# Editing a nanobody against a thioesterase domain

The binder covers a stretch of β-strands and neighboring loops on a thioesterase domain-containing protein from Gammaproteobacteria. On this surface, charged arginines and glutamates lie among nonpolar valines and methionines. The binder is a 118-residue nanobody, whose three variable loops, CDR1 to CDR3, sit on a supporting framework.

Target sequence: MSSFPRQPAAEQRPASFQEFIGLERWTDAGGVARVRLGHRPELMNYLQQLHGGVLMSVLDAAMAQAIRACLPDCSMVTIDMATHFMGSARGELRAVGRVVRRTRTICFCTAEICNEDGEVIAMASGSFRYRAAKP

Starting design: QVQLVESGGGLVQPGGSLRLSCAASGFTFKKYIMNWYRQVPGQGLEWVTSINVEGISFYADSVKGRFTVSRDNPKSTVSLQMNSLKPEDTGVYYCMALHVWNPSPDHWGQGTQVTVSS

The predicted pose of the binder on its target:
């Protein structure tokens, strides 16, 4: 953002979907892949619950972050994802992800979302094609 | 004060079994994902298994079918049954408590040595 002239929003930065919805991701000190999504009214459905697609996006991001935790410079694309919605979700979401198997080209991952009380809201498994960064 | 204390390590022959235990105190155990990691000589820290708050277990491919994780929430313990042990399973095994909502800091035990050797 310049300090003087205002630039068109599209040229200032491209918005990724994750950035647009306000998704935060990181690897903690123990190597755990984590995702946080703060409360956004725009993400709620008419029943004041988060859309299932939002939960899937958080789970996908958590699994992808788990791959980045062990392969920080790789490129990746989601191949498939299976999601179990286990509870209603409102407000902030927090998730963890995990790589359970890695081949030369595929990572198999799981993720789960919990609420503040420690209840599992949703879980996913998925696979990702990845390519390690070149030397 | 938070404590995780592993026990049950030792020396065992290939093909043998061991049962590790991790006793937890100082936090609400049932709200944590419990994990086992291992430090294998010549390798970094390796994730072995996790069991979530619903009791659903996940395993690294290298141990699937041989290891079984379980938790006893009333006793605040997590256990790891290790069967069909191989020399490559040798290492220091750590339990770790992970809270999805409140991440900082993770709680780690001191480790217990497992040696698989003839």
């Amino acid at each position: 953002m310049s300090s003087f002239p205002r630039q068109p929003a599209a040229e200032q930065r491209p918005a990724s979907f994750q950035e647009f919805i306000g998704l935060e991701r990181w690897t903690d000190a123990g190597g755990v892949a984590r995702v946080r999504l703060g409360h956004r009214p725009e993400l709620m459905n008419y029943l004041q619950q988060l859309h299932g697609g939002v939960l899937m996006s958080v789970l996908d991001a958590a699994m992808a972050q788990a791959i980045r935790a062990c392969l920080p410079d790789c490129s990746m694309v989601t191949i498939d994802m299976a999601t179990h919605f286990m509870g209603s979700a409102r407000g902030e979401l927090r998730a963890v992800g995990r790589v359970v198997r890695r081949t030369r080209t595929i990572c198999f991952c799981t993720a789960e979302i919990c609420n503040e009380d420690g209840e599992v809201i949703a879980m996913a498994s998925g696979s990702f094609r990845y390519r390690a960064a070149k030397p | 004060q938070v404590q995780l204390v592993e026990s049950g390590g030792g020396l065992v022959q290939p093909g043998g079994s061991l049962r590790l235990s991790c006793a937890a105190s100082g936090f609400t155990f049932k709200k944590y994902i419990m994990n086992w990691y291992r430090q294998v000589p010549g390798q970094g820290l390796e994730w072995v298994t996790s069991i979530n708050v619903e009791g659903i277990s996940f395993y690294a491919d290298s141990v699937k079918g041989r290891f079984t994780v379980s938790r006893d929430n009333p006793k605040s313990t997590v256990s790891l049954q290790m069967n069909s042990l191989k020399p490559e399973d040798t290492g220091v095994y750590y339990c770790m408590a992970l809270h999805v909502w409140n991440p900082s800091p993770d709680h780690w035990g001191q480790g217990t040595q497992v040696t698989v050797s003839s």

Every structure and binding outcome here is computed, and none is measured. Residues are numbered sequentially along each chain, not by an antibody scheme. Each round edits the binder and compares the result with the working design, the best one so far.

## Round 1: leucine in place of Trp101

In CDR3, Trp101 rests against target Glu92, Arg94, Asn115 and Glu116, with a backbone hydrogen bond to Arg94. The bottom line on leucine is much poorer predicted binding, so the edit is dropped. No reliable binding pose emerges. Leucine is probably too small to cover what the broad indole ring does.

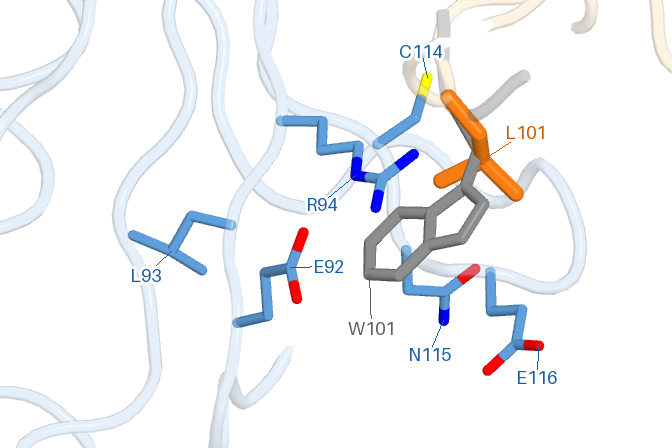
Leucine in place of Trp101, overlaid on the earlier pose near target Glu92, Arg94 and Asn115, with the old side chain gray, the new one orange and target residues blue. These views use one predicted model apiece and draw its polar contacts as dashes; the text goes by what most predictions agree on, which may be fewer bonds.

## Round 2: phenylalanine in place of Trp101

Phenylalanine offers a single aromatic ring to the same target patch of Glu92, Arg94, Asn115 and Glu116. Its predicted effect on binding is strongly unfavorable, and Trp101 stays. The pose is again uncertain, suggesting that the site needs the indole's size or its hydrogen-bonding NH as well as aromatic character.

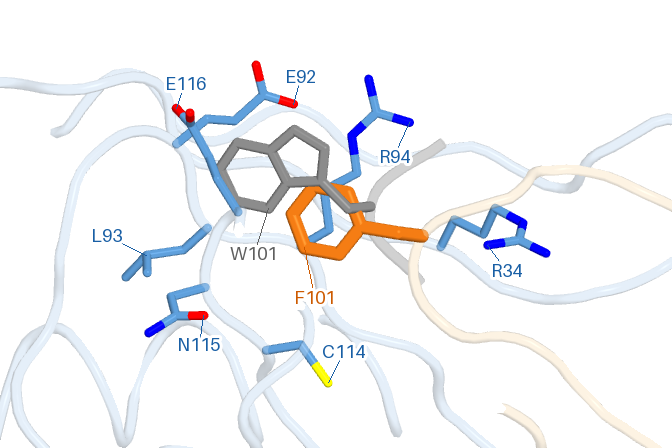
Phenylalanine in place of Trp101, beside target Glu92, Arg94, Asn115 and Glu116.

## Round 3: arginine in place of Ser50

Ser50, in CDR2, only grazes target Arg98. Given arginine, the model would expect greatly diminished binding, and the edit is discarded. The complex cannot be placed with confidence. Repulsion between the new positive charge and Arg98 is a plausible cause.

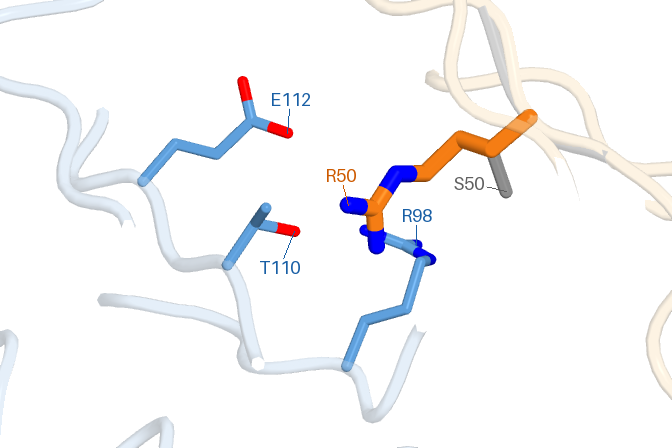
Arginine in place of Ser50, overlaid on the earlier pose near target Arg98, Thr110 and Glu112.

## Round 4: glutamine in place of Val53, tyrosine in place of Phe58, phenylalanine in place of His99

In CDR2, Val53 brushes target Gly118 and Val120, while Phe58 lies on target Thr110 and Met123. In CDR3, His99 makes a backbone hydrogen bond to target Arg34. The bottom line is improved predicted binding, and all three edits enter the working design.

Gln53 hydrogen-bonds to the target backbone at Gly118 and packs against Val120. Tyr58 adds target Arg98 to the old ring's contacts, and Phe99 trades the Arg34 bond for contact with Gly118. Binder Glu54 reaches target Met86, while binder Ile33 and Pro103 lose their contacts with Glu112 and Arg34, respectively. Fuller coverage of the surface may explain the gain, but no single edit can be credited.

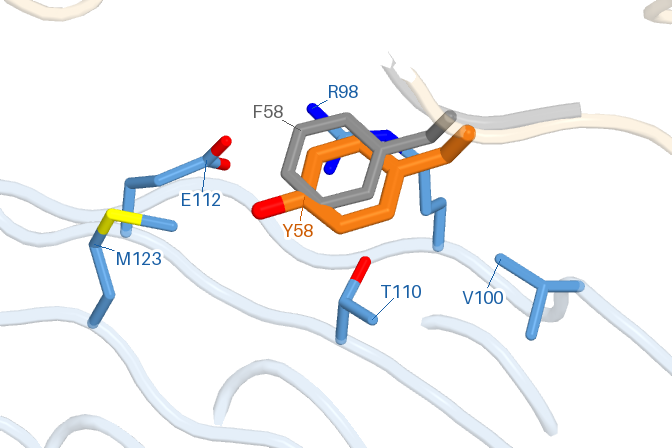
Tyrosine in place of Phe58, beside target Arg98, Thr110 and Met123.

## Round 5: tryptophan in place of Val100

The binder's Val100, in CDR3, nestles against target Arg94, Ala95, Val96 and Cys114, with a backbone hydrogen bond to Arg34. Tryptophan's predicted effect is strongly unfavorable, so valine remains. No dependable pose is found, probably because a space that fits valine cannot hold an indole.

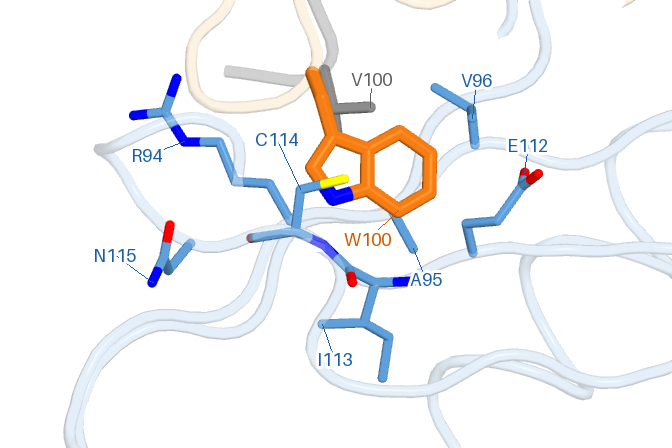
Tryptophan in place of binder Val100, overlaid on the earlier pose near target Arg94, Val96 and Cys114.

## Round 6: tryptophan in place of Phe99

Phe99 lies against target Gly118. Given tryptophan, the model would expect diminished binding, and the edit is set aside. Trp99 keeps that contact and adds a backbone hydrogen bond to target Arg34, so the contacts do not explain the decline.

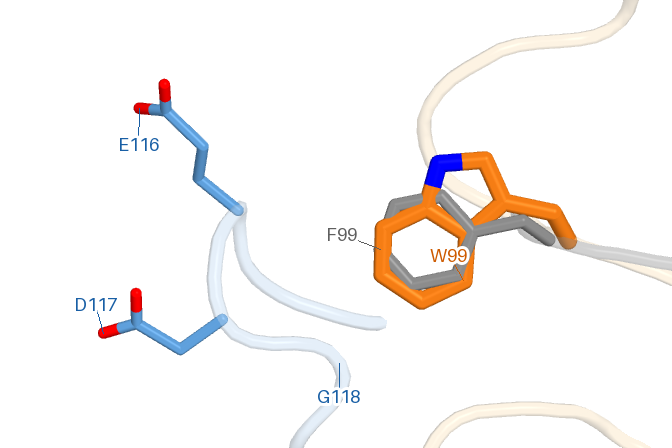
Tryptophan in place of Phe99, beside target Glu116, Asp117 and Gly118.

## Round 7: phenylalanine in place of Ser50

Ser50 still makes only glancing contact with target Arg98. The bottom line on phenylalanine is improved predicted binding, and it joins the working design.

The ring packs against Arg98. Binder Asn35 now hydrogen-bonds to that arginine, and binder Ile33 and Gln53 engage target Glu112 by packing and hydrogen bonding, respectively. Binder Val100 loses contact with target Arg94, and Asp106 loses a salt bridge to target Arg34. An aromatic face likely suits Arg98 because it fills space beside the side chain without bringing a like charge.

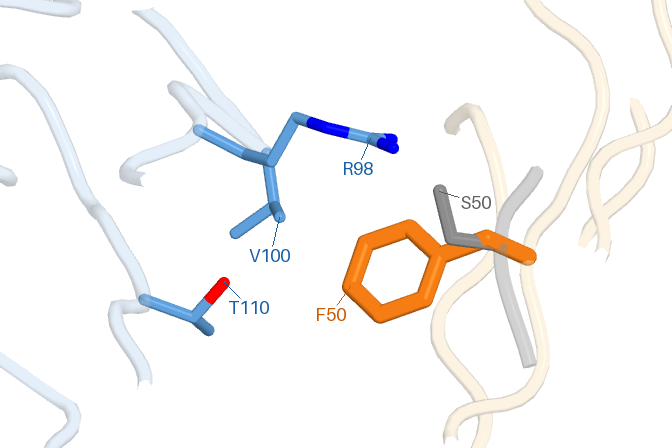
Phenylalanine in place of Ser50, beside target Arg98, Val100 and Thr110.

## Round 8: tryptophan in place of Tyr58, leucine in place of Asn102

Tyr58 now sits on target Val100 and Thr110, and Asn102 in CDR3 skims target Arg34 and Arg94. The pair's predicted effect is strongly unfavorable, and neither edit is kept.

Trp58 retains both contacts and adds target Ser125, while Leu102 makes a backbone hydrogen bond to Arg34. Binder Val100 regains target Arg94 but loses Glu112, and Pro103 comes off Arg34. These modest shifts do not account for so large a drop or show which edit causes it.

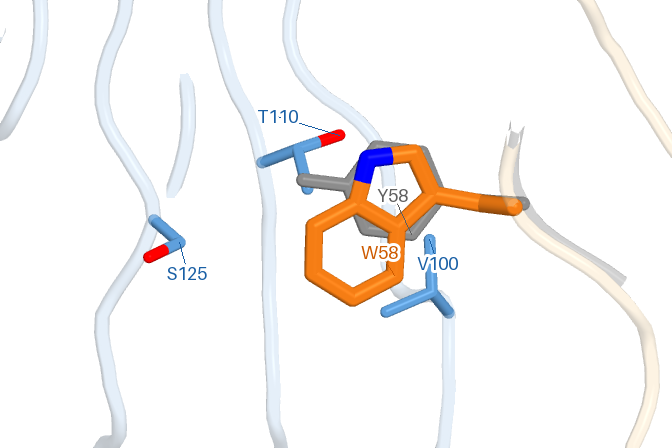
Tryptophan in place of Tyr58, beside target Val100, Thr110 and Ser125.

## Round 9: arginine in place of Trp101, tryptophan in place of Pro103

Trp101 covers target residues Glu92 to Arg94 and Cys114 to Glu116, and Pro103 touches target Arg34. Given both edits, the model would expect greatly diminished binding, so both are dropped. No trustworthy pose results. Losing the indole may be enough, as in rounds 1 and 2, although the edit at 103 could contribute.

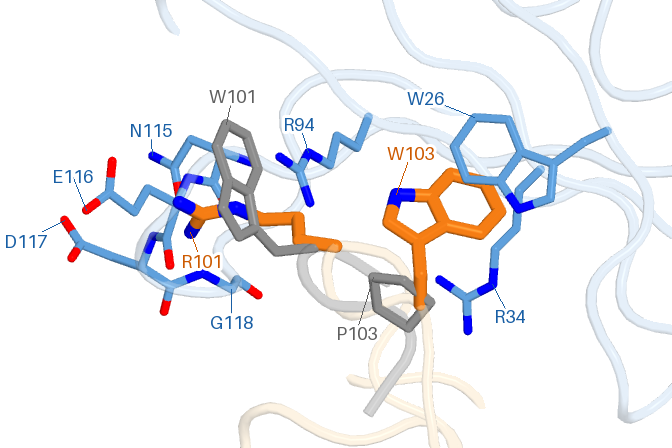
Arginine in place of Trp101 and tryptophan in place of Pro103, overlaid on the earlier pose near target Arg34, Arg94 and Glu116.

## Round 10: leucine in place of Tyr58

Tyr58 spans target Val100 and Thr110. The bottom line on leucine is much poorer predicted binding, and tyrosine stays. Leu58 reaches only Thr110, and in CDR1, Lys31 loses its hydrogen bond to the backbone of target Asp117. A flat ring seems to bridge this patch better than a short, branched chain.

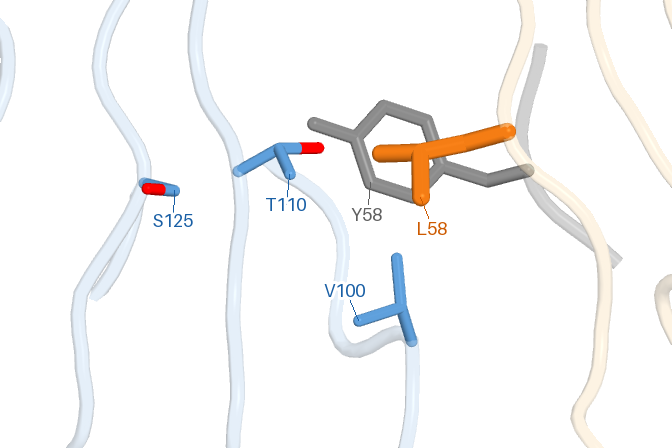
Leucine in place of Tyr58, beside target Val100, Thr110 and Ser125.

## Round 11: aspartate in place of Asn52, tyrosine in place of Asp106

Asn52, in CDR2, hydrogen-bonds to target Glu112, while Asp106, in CDR3, sits near the like charge of target Asp28. The predicted effect is strongly unfavorable, and both edits are discarded. The pose becomes uncertain. Aspartate would replace a hydrogen-bond donor with a negative charge facing Glu112, a plausible cause that cannot be separated from the edit at 106.

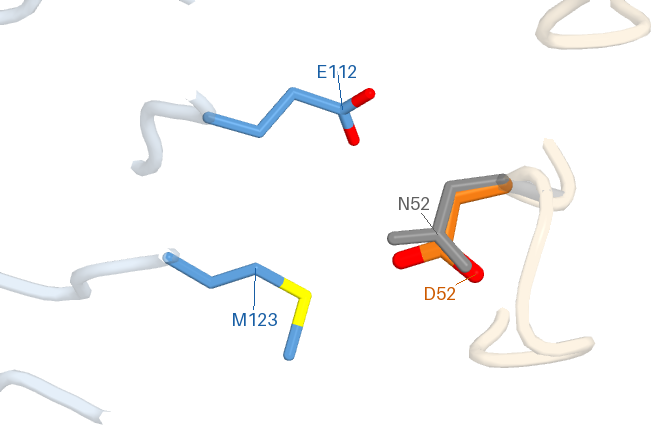
Aspartate in place of Asn52, overlaid on the earlier pose near target Glu112 and Met123.

## Round 12: leucine in place of Glu54, glutamine in place of Pro103

Glu54, in CDR2, lies on target Met86 and Val120, and Pro103 rests against target Arg34. Given this pair, the model would expect improved binding, and both edits join the working design.

Leu54 keeps the same two partners, while Gln103 only brushes target Arg94. Binder Val100 regains Arg94, and Trp101 adds hydrogen bonds to the target backbone at Cys114 and Asn115. Leucine probably suits its nonpolar neighbors better than a carboxylate does, and removing proline may let CDR3 settle. Either edit or both could be responsible.

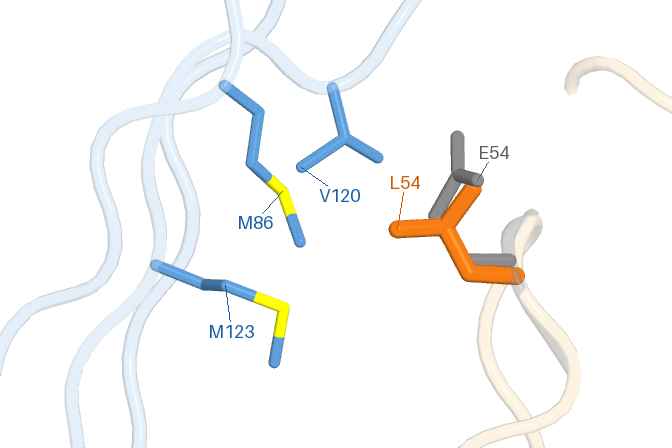
Leucine in place of Glu54, beside target Met86, Val120 and Met123.

## Round 13: tyrosine in place of Phe50

Phe50 packs against target Arg98. The bottom line on tyrosine is essentially unaffected predicted binding, so Phe50 stays. Tyr50 keeps the contact and hydrogen-bonds to target Thr110, while framework residues Tyr37 and Trp47 also engage Arg98. The ring appears to do the useful work, with little net gain from the hydroxyl.

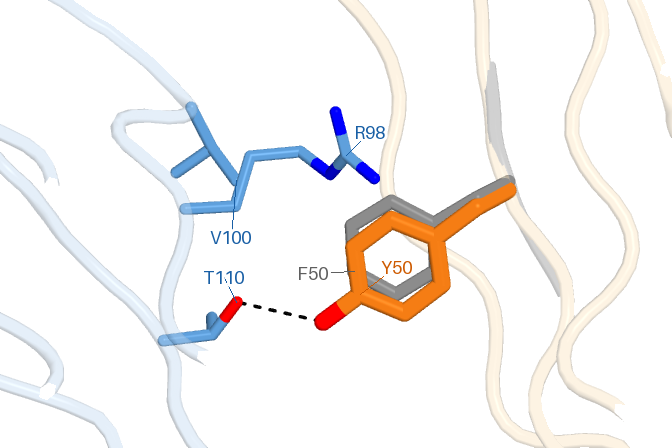
Tyrosine in place of Phe50, beside target Arg98, Val100 and Thr110.

## Round 14: histidine in place of Asn102

Asn102 now leans on target Arg34. Histidine's predicted effect is about null, and it is not adopted. His102 makes a backbone hydrogen bond to Arg34, and Gln103 reaches target Trp26, but the contacts that binder Val100 and Trp101 gained in round 12 disappear. The gains and losses may cancel.

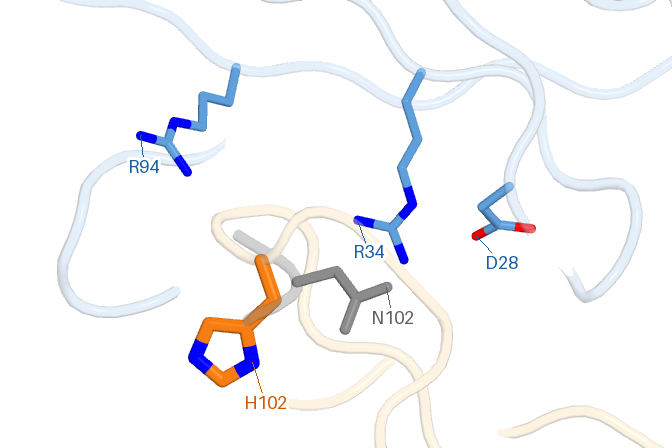
Histidine in place of Asn102, beside target Asp28, Arg34 and Arg94.

## Round 15: arginine in place of Lys31, aspartate in place of Asn102

Lys31 touches target Asp117 and hydrogen-bonds to its backbone, while Asn102 contacts target Arg34. Given these edits, the model would expect largely unaltered binding, so the working design stands.

Arg31 gives up the hydrogen bond but stretches along target Asp117, Gly118 and Glu119, forming a salt bridge with Glu119. Asp102 makes a backbone hydrogen bond to Arg34. A salt bridge may add little when its partners would otherwise be well hydrated, though the two edits could also offset each other.

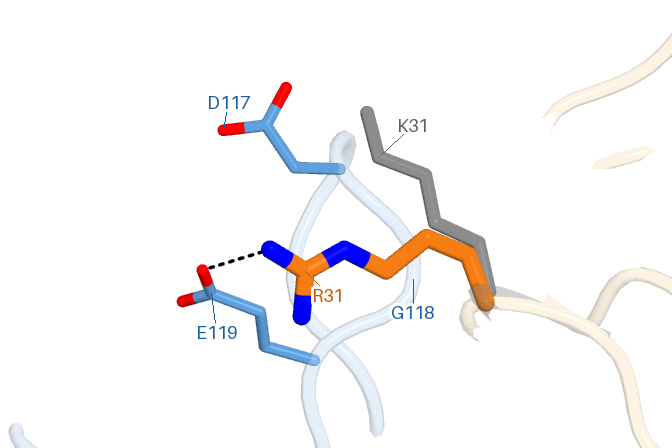
Arginine in place of Lys31, beside target Asp117, Gly118 and Glu119.

## Round 16: phenylalanine in place of Asn52, glutamate in place of Phe99

Asn52 hydrogen-bonds to target Glu112. Phe99 covers target Gly118 and, in this design, makes a backbone hydrogen bond to target Arg34. The bottom line is much poorer predicted binding, and neither edit is kept.

Phe52 packs on target Thr110, Glu112 and Met123 without the hydrogen bond, and Glu99 keeps only the Arg34 bond. Binder Lys31 and Phe50 gain contacts, but Ile33 and Val100 both come off target Glu112, and the latter also leaves Arg94. Depriving Glu112 of a donor and bringing a negative charge toward the acidic loop around Gly118 are both plausible costs.

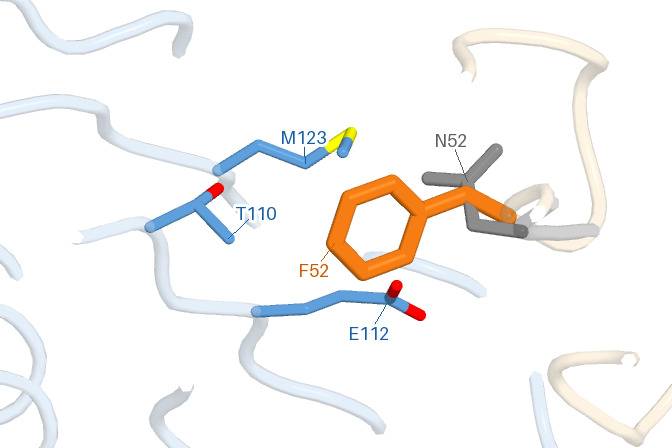
Phenylalanine in place of Asn52, beside target Thr110, Glu112 and Met123.

## The final design

The best design overall is the one from round 12, carrying Phe50, Gln53, Leu54, Tyr58, Phe99 and Gln103. Its predicted binding is far better than that of the starting design, and its interface is modelled with confidence.

Final sequence: QVQLVESGGGLVQPGGSLRLSCAASGFTFKKYIMNWYRQVPGQGLEWVTFINQLGISYYADSVKGRFTVSRDNPKSTVSLQMNSLKPEDTGVYYCMALFVWNQSPDHWGQGTQVTVSS

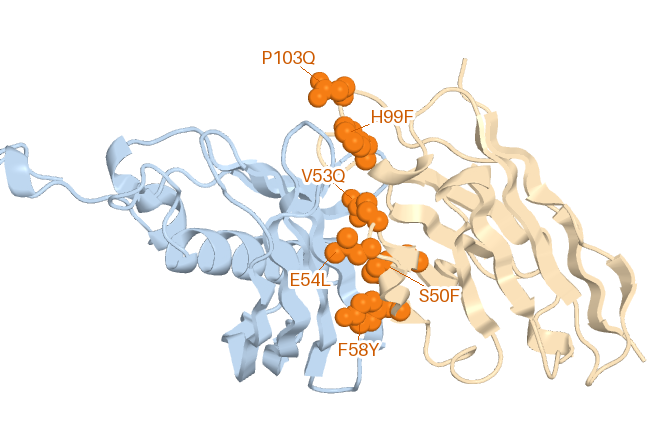
The whole final complex, with the target pale blue, the binder pale orange and side chains that differ from the start shown as orange spheres.

## What this target wants from a binder

In CDR3, the predictions favor a compact valine at 100, against target Val96 and Cys114, and tryptophan at 101, spanning target Arg94 and Asn115. At 99 they prefer phenylalanine to tryptophan. Position 102 appears to tolerate several polar side chains.

In CDR2, they favor phenylalanine or tyrosine at 50, against target Arg98, and a ring such as tyrosine at 58, across target Val100 and Thr110. The best design also offers target Glu112 neutral hydrogen-bond donors at 52 and 53, and meets target Met86 and Val120 with leucine at 54, although these choices are never tested alone.

The predictions argue against replacing Trp101, putting a bulky ring at 100, placing a positive charge at 50 or using leucine at 58. More tentatively, since the evidence comes from paired edits, they disfavor removing the donor at 52. Extra contacts alone do not guarantee better predicted binding, and the size and chemistry of each side chain seem to matter more.